The target was a DUF2089 domain-containing protein from Planctomycetota.

Target sequence: MALHPLESLSVEDKEFVLRFVLASGSLKDVAQAYGVSYPTLRTRLDQLIARLNEIAAGRTPDPMAELIASMVDRGQLGTKEAMRLLTTHRQSLAQTKEEQRG

Starting nanobody sequence: DVQLVESGGGLVQAGGSLRLSCAASGFTFRIIFEYWGRQAPGKGREWVSGISSDDGDTAYASSVKGRFTISRDNAKNTLYLQMNNLKPEDTALYYCVKTALVSNPLGRYSYLYDYWGQGTQVTVSS

A model of the two together, with the target as the first chain:
């Protein structure tokens, strides 16, 4: 099984996530707790998000699945269409791999 | 803790029927569709049948259409696969999958995540 992305974070980043959750997502409260300005805290958060996105992207890339997820999330695609598109896409990938071997 | 537990597999003679169940428990992200897959010994995974979460739209692989019926009981959080007129080539490990939409509230990413069951063995003798 692959490790959860949070397991890959440093202890410092894990502590940041913990404090952020315990403050109910209040960047103001977290900035006060760290003794830094809001813009400084915002920069730290954006860097953490970028690191988490990089770790998550380490999964096998699938641009079609990512597009489908984004479209469903935005209400642009229904779940029946998502199911049928993704199923067809995955079957096509499996067929292509079989033809390349055989 | 999310758990998907399949049951209902077993040994059956050709022409027979089985009904598989996949009971789910625990917190999940939003499930957008669910499906059954199967894997015969020495072969790749084969998608068998799926059902969408919002509309309950169903789809079937050509090899099982007309013989298998997928359904869901939302009150029991359980997915079913009714398999009729079973053939030896239906012999496989059958597993359920729930595909979730995971999104970051900050809007930075969305991705699909699959919850997998362990599978239940179906063996069809001639």
């Amino acid at each position: 099984m692959a490790l959860h992305p949070l397991e890959s974070l440093s202890v410092e980043d894990k502590e940041f996530v913990l404090r952020f959750v315990l403050a109910s997502g209040s960047l103001k409260d977290v900035a006060q707790a760290y003794g830094v300005s809001y813009p400084t805290l915002r920069t730290r958060l954006d860097q953490l998000i970028a690191r988490l996105n990089e770790i998550a992207a380490g999964r096998t890339p699938d641009p079609m699945a990512e597009l489908i997820a984004s479209m469903v999330d935005r209400g642009q695609l229904g779940t029946k269409e998502a199911m049928r598109l993704l199923t067809t896409h995955r079957q096509s990938l499996a067929q292509t791999k079989e033809e390349q071997r055989g | 803790d999310v758990q998907l537990v399949e049951s209902g597999g077993g040994l059956v003679q050709a022409g027979g029927s089985l009904r598989l169940s996949c009971a789910a428990s625990g917190f999940t992200f939003r499930i957008i569709f669910e499906y059954w897959g199967r894997q015969a010994p020495g072969k790749g995974r084969e998608w068998v049948s799926g059902i969408s979460s919002d509309d309950g739209d169903t789809a079937y692989a050509s090899s099982v259409k007309g013989r298998f019926t997928i359904s869901r009981d939302n009150a029991k959080n359980t997915l079913y696969l009714q398999m009729n007129n079973l053939k030896p080539e239906d012999t496989a490990l059958y597993y359920c999958v729930k595909t979730a939409l995971v999104s970051n509230p900050l809007g930075r990413y969305s991705y699909l995540y699959d919850y997998w069951g362990q599978g239940t063995q179906v063996t069809v003798s001639s």

All structures and effects on binding described here were computational predictions, and none was measured.

## Design 1: T99L

With T99L in place, the binder was predicted to underperform the starting sequence, which remained the parent. Binder Thr99, at the base of CDR3, had no stable target contact, and leucine only grazed target Leu86 and Arg90. Hydrogen bonds to target Thr79 rearranged and binder Ser52 lost its packing, but no single change clearly explained the decline.

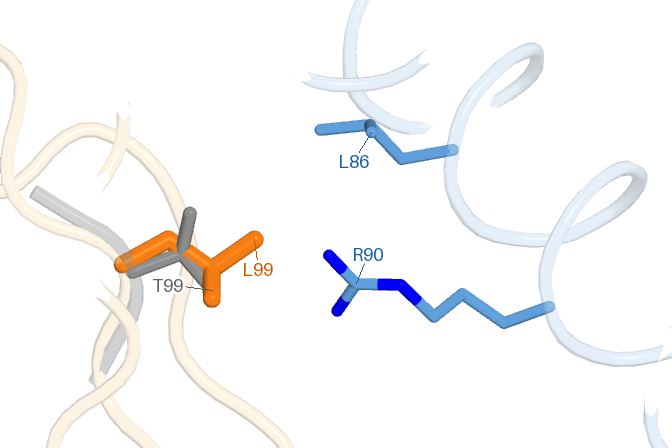
T99L beside target Leu86 and Arg90, with the old binder overlaid on the new pose (old side chain gray, new orange, target residues blue). Here and below, any dashes link polar atoms that lie close in one sampled model; some don't hold up in repeat predictions, and the text doesn't count them.

## Design 2: S103R/L106I/R108G/S110Y

Checked in silico, S103R/L106I/R108G/S110Y looked like an upgrade and became the parent sequence. In CDR3, Arg103 formed a salt bridge with target Asp73, which serine had only brushed, and a backbone hydrogen bond to target Gln47. Ile106 packed against target Tyr34, Val36 and Arg44, where leucine had found no lasting contact.

Binder Gly108 removed a positive charge from beside target Arg42, while Tyr110 kept the hydrogen bond to target Asp73 and extended its packing to Ser70. Better charge matching and fuller packing probably helped, although no substitution could be credited individually.

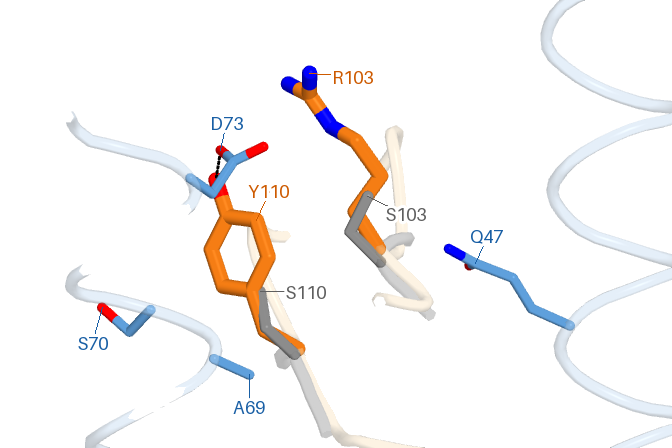
S110Y and S103R with target Gln47, Ala69, Ser70 and Asp73, the old binder overlaid on the new pose.

## Design 3: S53G

In predicted binding, S53G made the binder far inferior to the parent sequence, and no reliable complex emerged. Ser53 in CDR2 had scarcely touched target Thr79, so contacts did not explain the loss. Glycine may have made the loop too flexible.

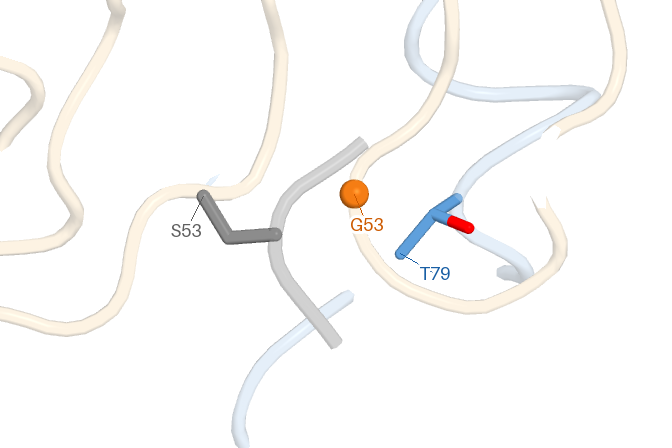
S53G near target Thr79.

## Design 4: R30N/I51V/T99N/L112V

Carrying R30N/I51V/T99N/L112V, the binder was expected to fall far below the parent sequence and could not be placed with confidence. Binder Leu112 had packed against target Ala65 and Ala69, whereas the other replaced residues made only glancing contacts. The shorter valine may have failed to reach that helical surface, but its effect was not isolated.

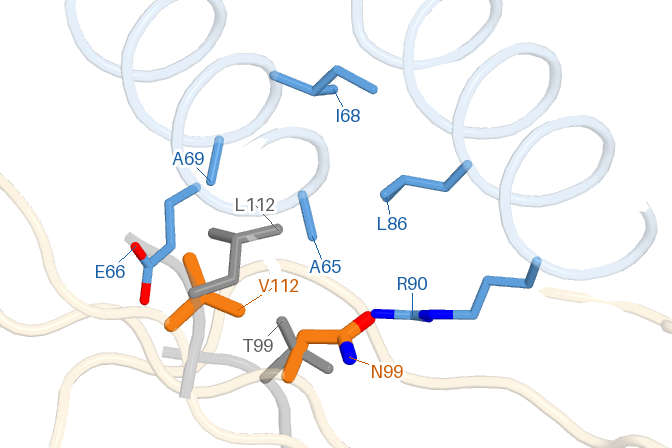
L112V and T99N with target Ala65, Glu66, Ala69, Leu86 and Arg90.

## Design 5: F33W

In the computed comparison, F33W looked like a downgrade. Phe33 in CDR1 had rested on target Ala82, Met83 and Leu86. Tryptophan lost the alanine contact, and binder Asp54 lost its backbone hydrogen bond to target Thr79. Despite new contacts elsewhere, the larger ring apparently suited this hydrophobic patch less well.

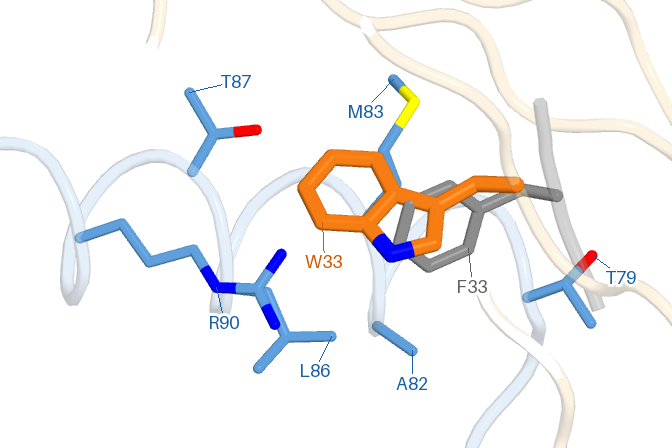
F33W with target Thr79, Ala82, Met83 and Leu86.

## Design 6: R103L

As a partner for the target, the R103L variant was predicted to be far inferior to the parent sequence, with no dependable binding mode. Binder Arg103 had paired with target Asp73 and made a backbone hydrogen bond to target Gln47. Leucine cannot form a salt bridge, a plausible reason for the loss.

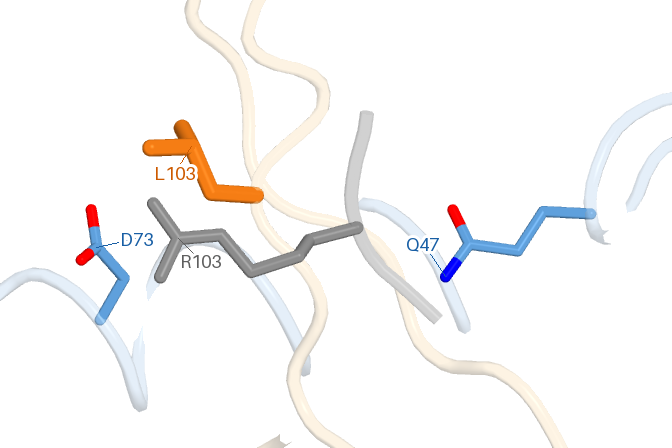
R103L with target Gln47 and Asp73.

## Design 7: S52D

With S52D, modelled binding fell far short of the parent sequence, and the binder's placement became uncertain. Ser52 in CDR2 had fitted against target Thr79 and Lys80. Although that lysine might seem to invite an acid, another carboxylate near binder Asp54, Asp55 and Asp57 may have been repelled or costly to bury.

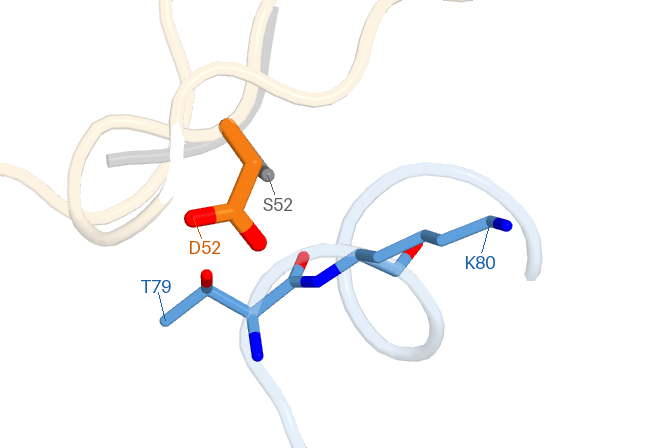
S52D overlaid on the parent pose, beside target Thr79 and Lys80.

## Design 8: D57N

Evaluated in silico, D57N looked like a large upgrade and was carried forward as the parent sequence. Binder Asp57 had packed on target Lys80, its original salt bridge to target Arg84 already gone. Asparagine kept the packing and added a hydrogen bond to target Thr79. The amide is similar in size but neutral and able to donate hydrogen bonds, which probably suited this acidic loop.

Elsewhere, binder Arg30 gained a salt bridge to target Asp73, Phe33 reached target Thr79, and Ile32 moved from that threonine to target Ala69. Binder Ser52 and Asp54 gave up some contact.

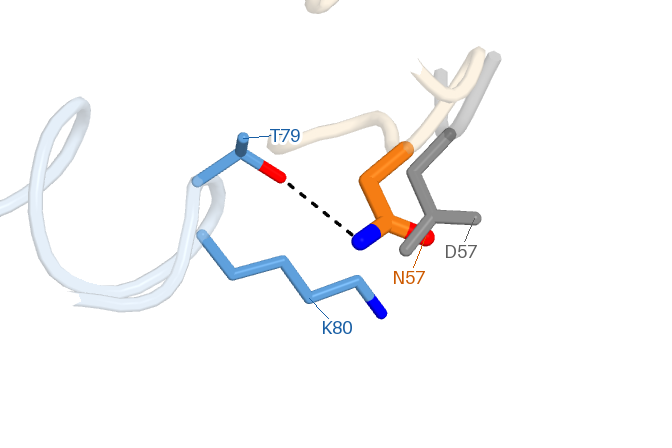
D57N with target Thr79 and Lys80.

## Design 9: F33Y/P105L/G108F/Y111M

For target binding, F33Y/P105L/G108F/Y111M was computed to be far inferior to the parent sequence and gave no trustworthy pose. Binder Tyr111 had hydrogen-bonded to target Asp13 and Arg44, a role methionine is poorly equipped to fill. Also altered were the binder's hydrophobic Phe33 contact, Pro105 against target Thr40, Thr43 and Arg44, and Gly108, with its backbone bond to target Arg74. Any of these could have mattered.

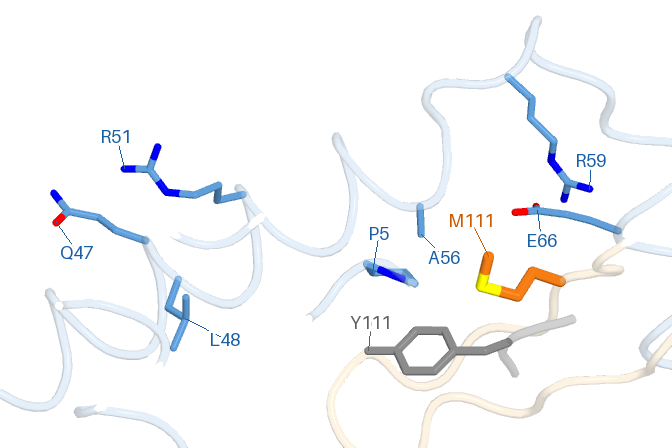
Y111M with target Gln47, Leu48, Arg51, Arg59 and Glu66.

## Design 10: F33V/I51F/N57V/Y110D

With F33V/I51F/N57V/Y110D in place, the binder was predicted to underperform the parent sequence badly, leaving its orientation unresolved. The valines removed the ring covering target Met83 and Leu86 and the amide beside target Thr79. Binder Asp110 also put an acid where tyrosine had bonded to target Asp73, so repulsion may have compounded the lost contacts.

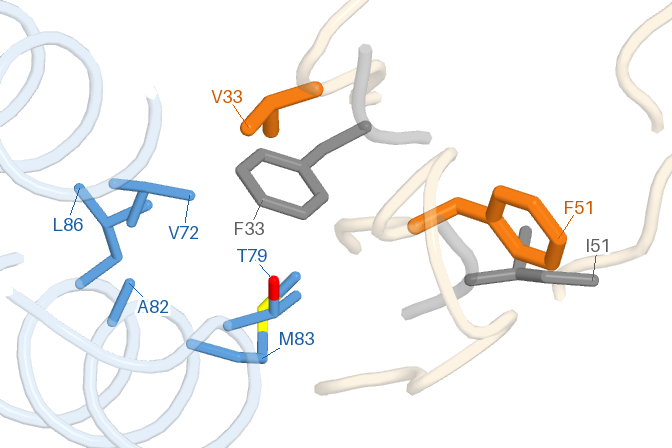
F33V and I51F with target Val72, Thr79, Ala82, Met83 and Leu86.

## Design 11: S52N/G108W/Y109K/D114Y

On computation, S52N/G108W/Y109K/D114Y looked like a severe downgrade, without a credible complex. The binder lost Asp114, the salt-bridge partner of target Arg90, and Tyr109, which had lain against target Glu12. Larger residues at binder positions 52 and 108 may also have crowded target Thr79 and Arg74.

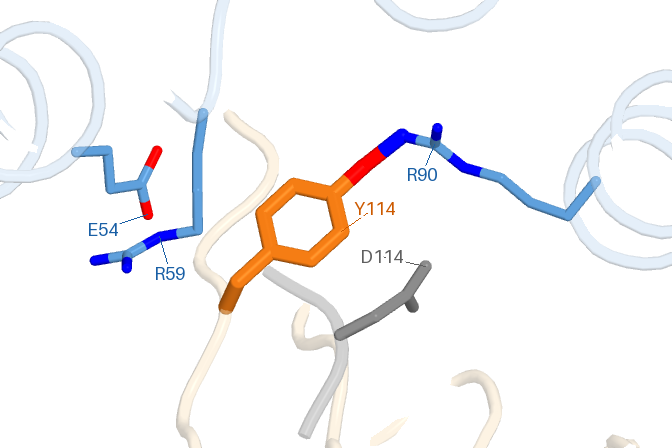
D114Y with target Glu54, Arg59 and Arg90.

## Design 12: G50R

In expected affinity, G50R left the binder far inferior to the parent sequence. Arginine packed on target Met83, which this CDR2 glycine had barely reached. However, target Thr79 lost its packing with binder Phe33 and its hydrogen bonds from binder Asp55 and Asn57. The added bulk seemingly displaced contacts worth more than the one it made.

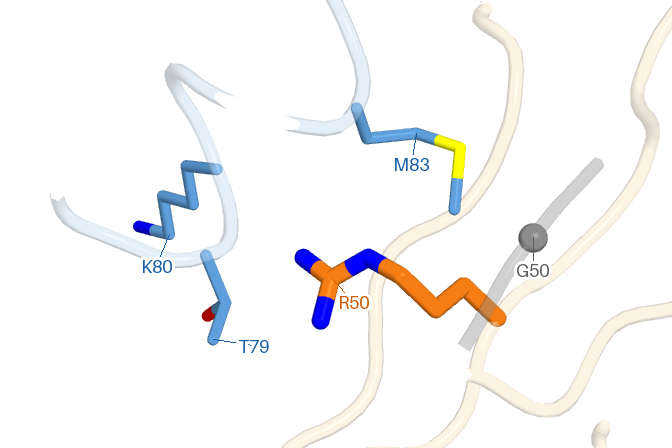
G50R with target Thr79, Lys80 and Met83.

## Design 13: N57R/Y109N/Y110R/Y111F

Bearing N57R/Y109N/Y110R/Y111F, the binder trailed the parent sequence by a wide predicted margin, and its position was poorly defined. Binder Arg57 would have brought a positive charge toward target Lys80. The other substitutions replaced CDR3 tyrosines that had packed on target Glu12 or bonded to target Asp73, Asp13 and Arg44. These possible costs could not be separated.

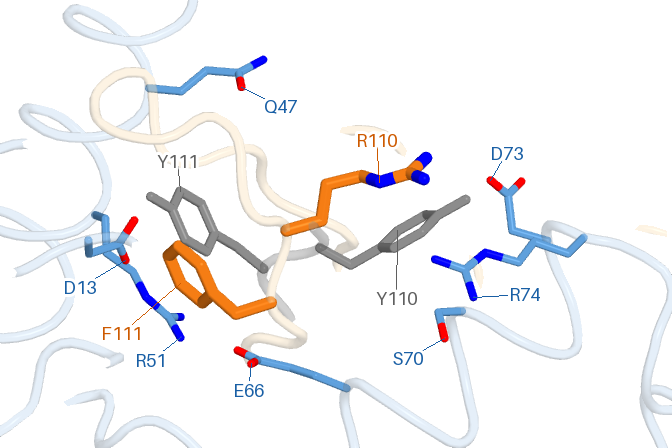
Y111F and Y110R overlaid on the parent pose, with target Asp13, Gln47, Arg51, Ser70 and Asp73.

## Design 14: S52N/Y111G/L112P/Y113H

Checked in silico, S52N/Y111G/L112P/Y113H appeared to be a major downgrade and yielded no convincing arrangement. Glycine removed the binder's Tyr111 side chain, and histidine shrank the ring lying on target Arg51 and Glu54. Proline, which lacks a backbone NH and restricts the chain, may have disrupted the backbone hydrogen bond between binder Leu112 and target Glu66.

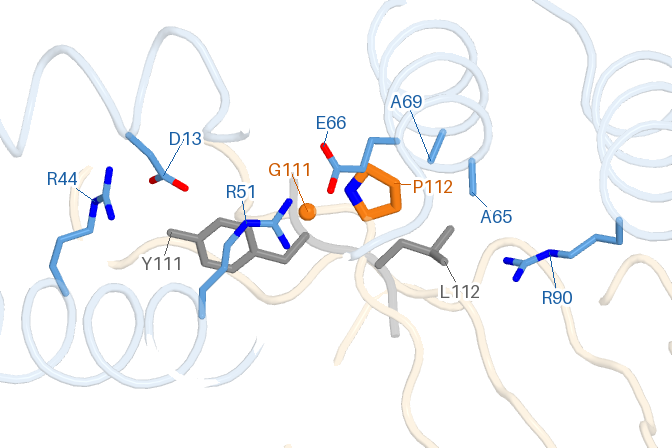
L112P and Y111G with target Asp13, Arg44, Arg51, Ala65 and Glu66.

## Design 15: I32T/N57H/G108Q/Y110S

In modelled binding, I32T/N57H/G108Q/Y110S was far inferior to the parent sequence, and the pose was doubtful. The replaced residues had engaged target Ala69, Thr79, Arg74 and Asp73, respectively. Binder Ser110 had bonded to that aspartate in the starting design, so lost aromatic packing or the accompanying substitutions seemed likelier causes than an inability to hydrogen-bond there.

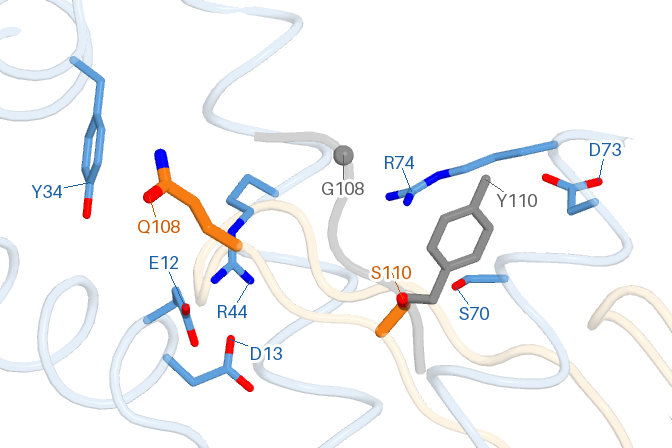
Y110S and G108Q overlaid on the parent pose, with target Glu12, Asp13, Ser70, Asp73 and Arg74.

## Design 16: R30K/L101V/Y110R/Y113E

With R30K/L101V/Y110R/Y113E, the binder was predicted to perform far below the parent sequence and had no well-supported placement. Binder Arg30, Leu101 and Tyr110 had converged on target Asp73, and offering it more positive charge did not rescue this combination. Their fit may have been important, or binder Glu113 may have been repelled by target Glu54.

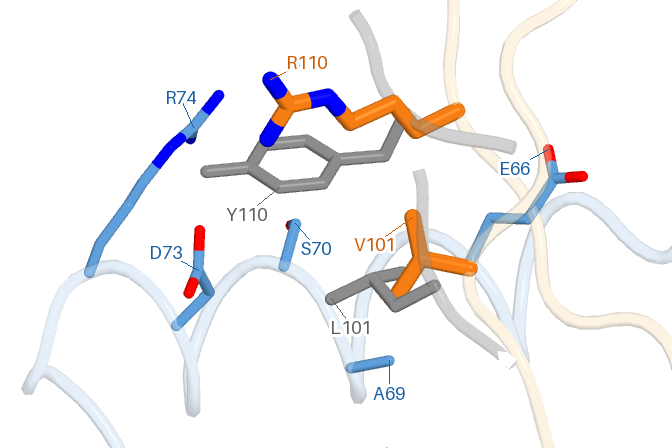
Y110R and L101V overlaid on the parent pose, with target Ala69, Ser70, Asp73 and Arg74.

## Design 17: L112R

Assessed computationally, L112R looked like a large downgrade. Binder Arg112 still packed on target Ala65 and Glu66, but it lost the backbone hydrogen bond to that glutamate and lay close to target Arg90. The lost bond and the repulsion probably outweighed new hydrogen bonds from binder Tyr109 to target Asp13 and Arg44.

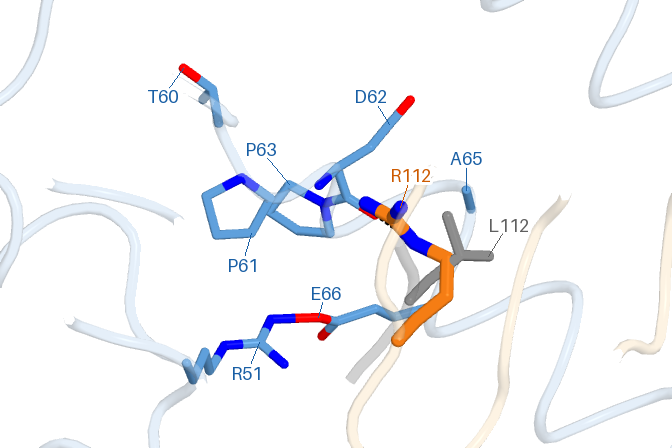
L112R with target Arg51, Asp62, Ala65 and Glu66.

## What the predictions favored

The best sequence was design 8, which combined D57N with S103R/L106I/R108G/S110Y. It was predicted to bind far better than the starting nanobody, through a confidently modelled interface.

Final sequence: DVQLVESGGGLVQAGGSLRLSCAASGFTFRIIFEYWGRQAPGKGREWVSGISSDDGNTAYASSVKGRFTISRDNAKNTLYLQMNNLKPEDTALYYCVKTALVRNPIGGYYYLYDYWGQGTQVTVSS

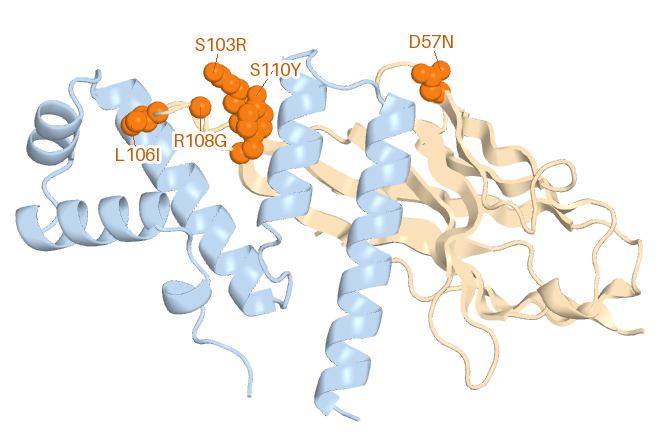
The final complex, with the target pale blue, the binder pale orange and side chains that differ from the start as orange spheres.

In CDR1 and CDR2, the predictions favored phenylalanine at position 33 on the hydrophobic patch of target Ala82, Met83 and Leu86. They also favored a neutral amide at position 57 and small residues at 50 and 52, preserving the contacts around target Thr79. Target Asp73 was best surrounded by binder Arg30, Leu101 and Tyr110. Arginine was preferred to leucine at binder position 103, although its salt bridge was not evident in the final complex.

Further along CDR3, the favored binder placed nonpolar Pro105 and Ile106 around target Thr40 and Arg44, Gly108 by target Arg74, the hydrogen-bonding Tyr111 at target Asp13 and Arg44, uncharged Leu112 on target Ala65 and Glu66, and acidic Asp114 opposite target Arg90. Of these positions, only 112 was tested alone.

The clearest things to avoid in the binder were a larger ring at 33, a bulky arginine at 50, an acid at 52, glycine at 53, leucine at 99 or 103, and a positive charge at 112.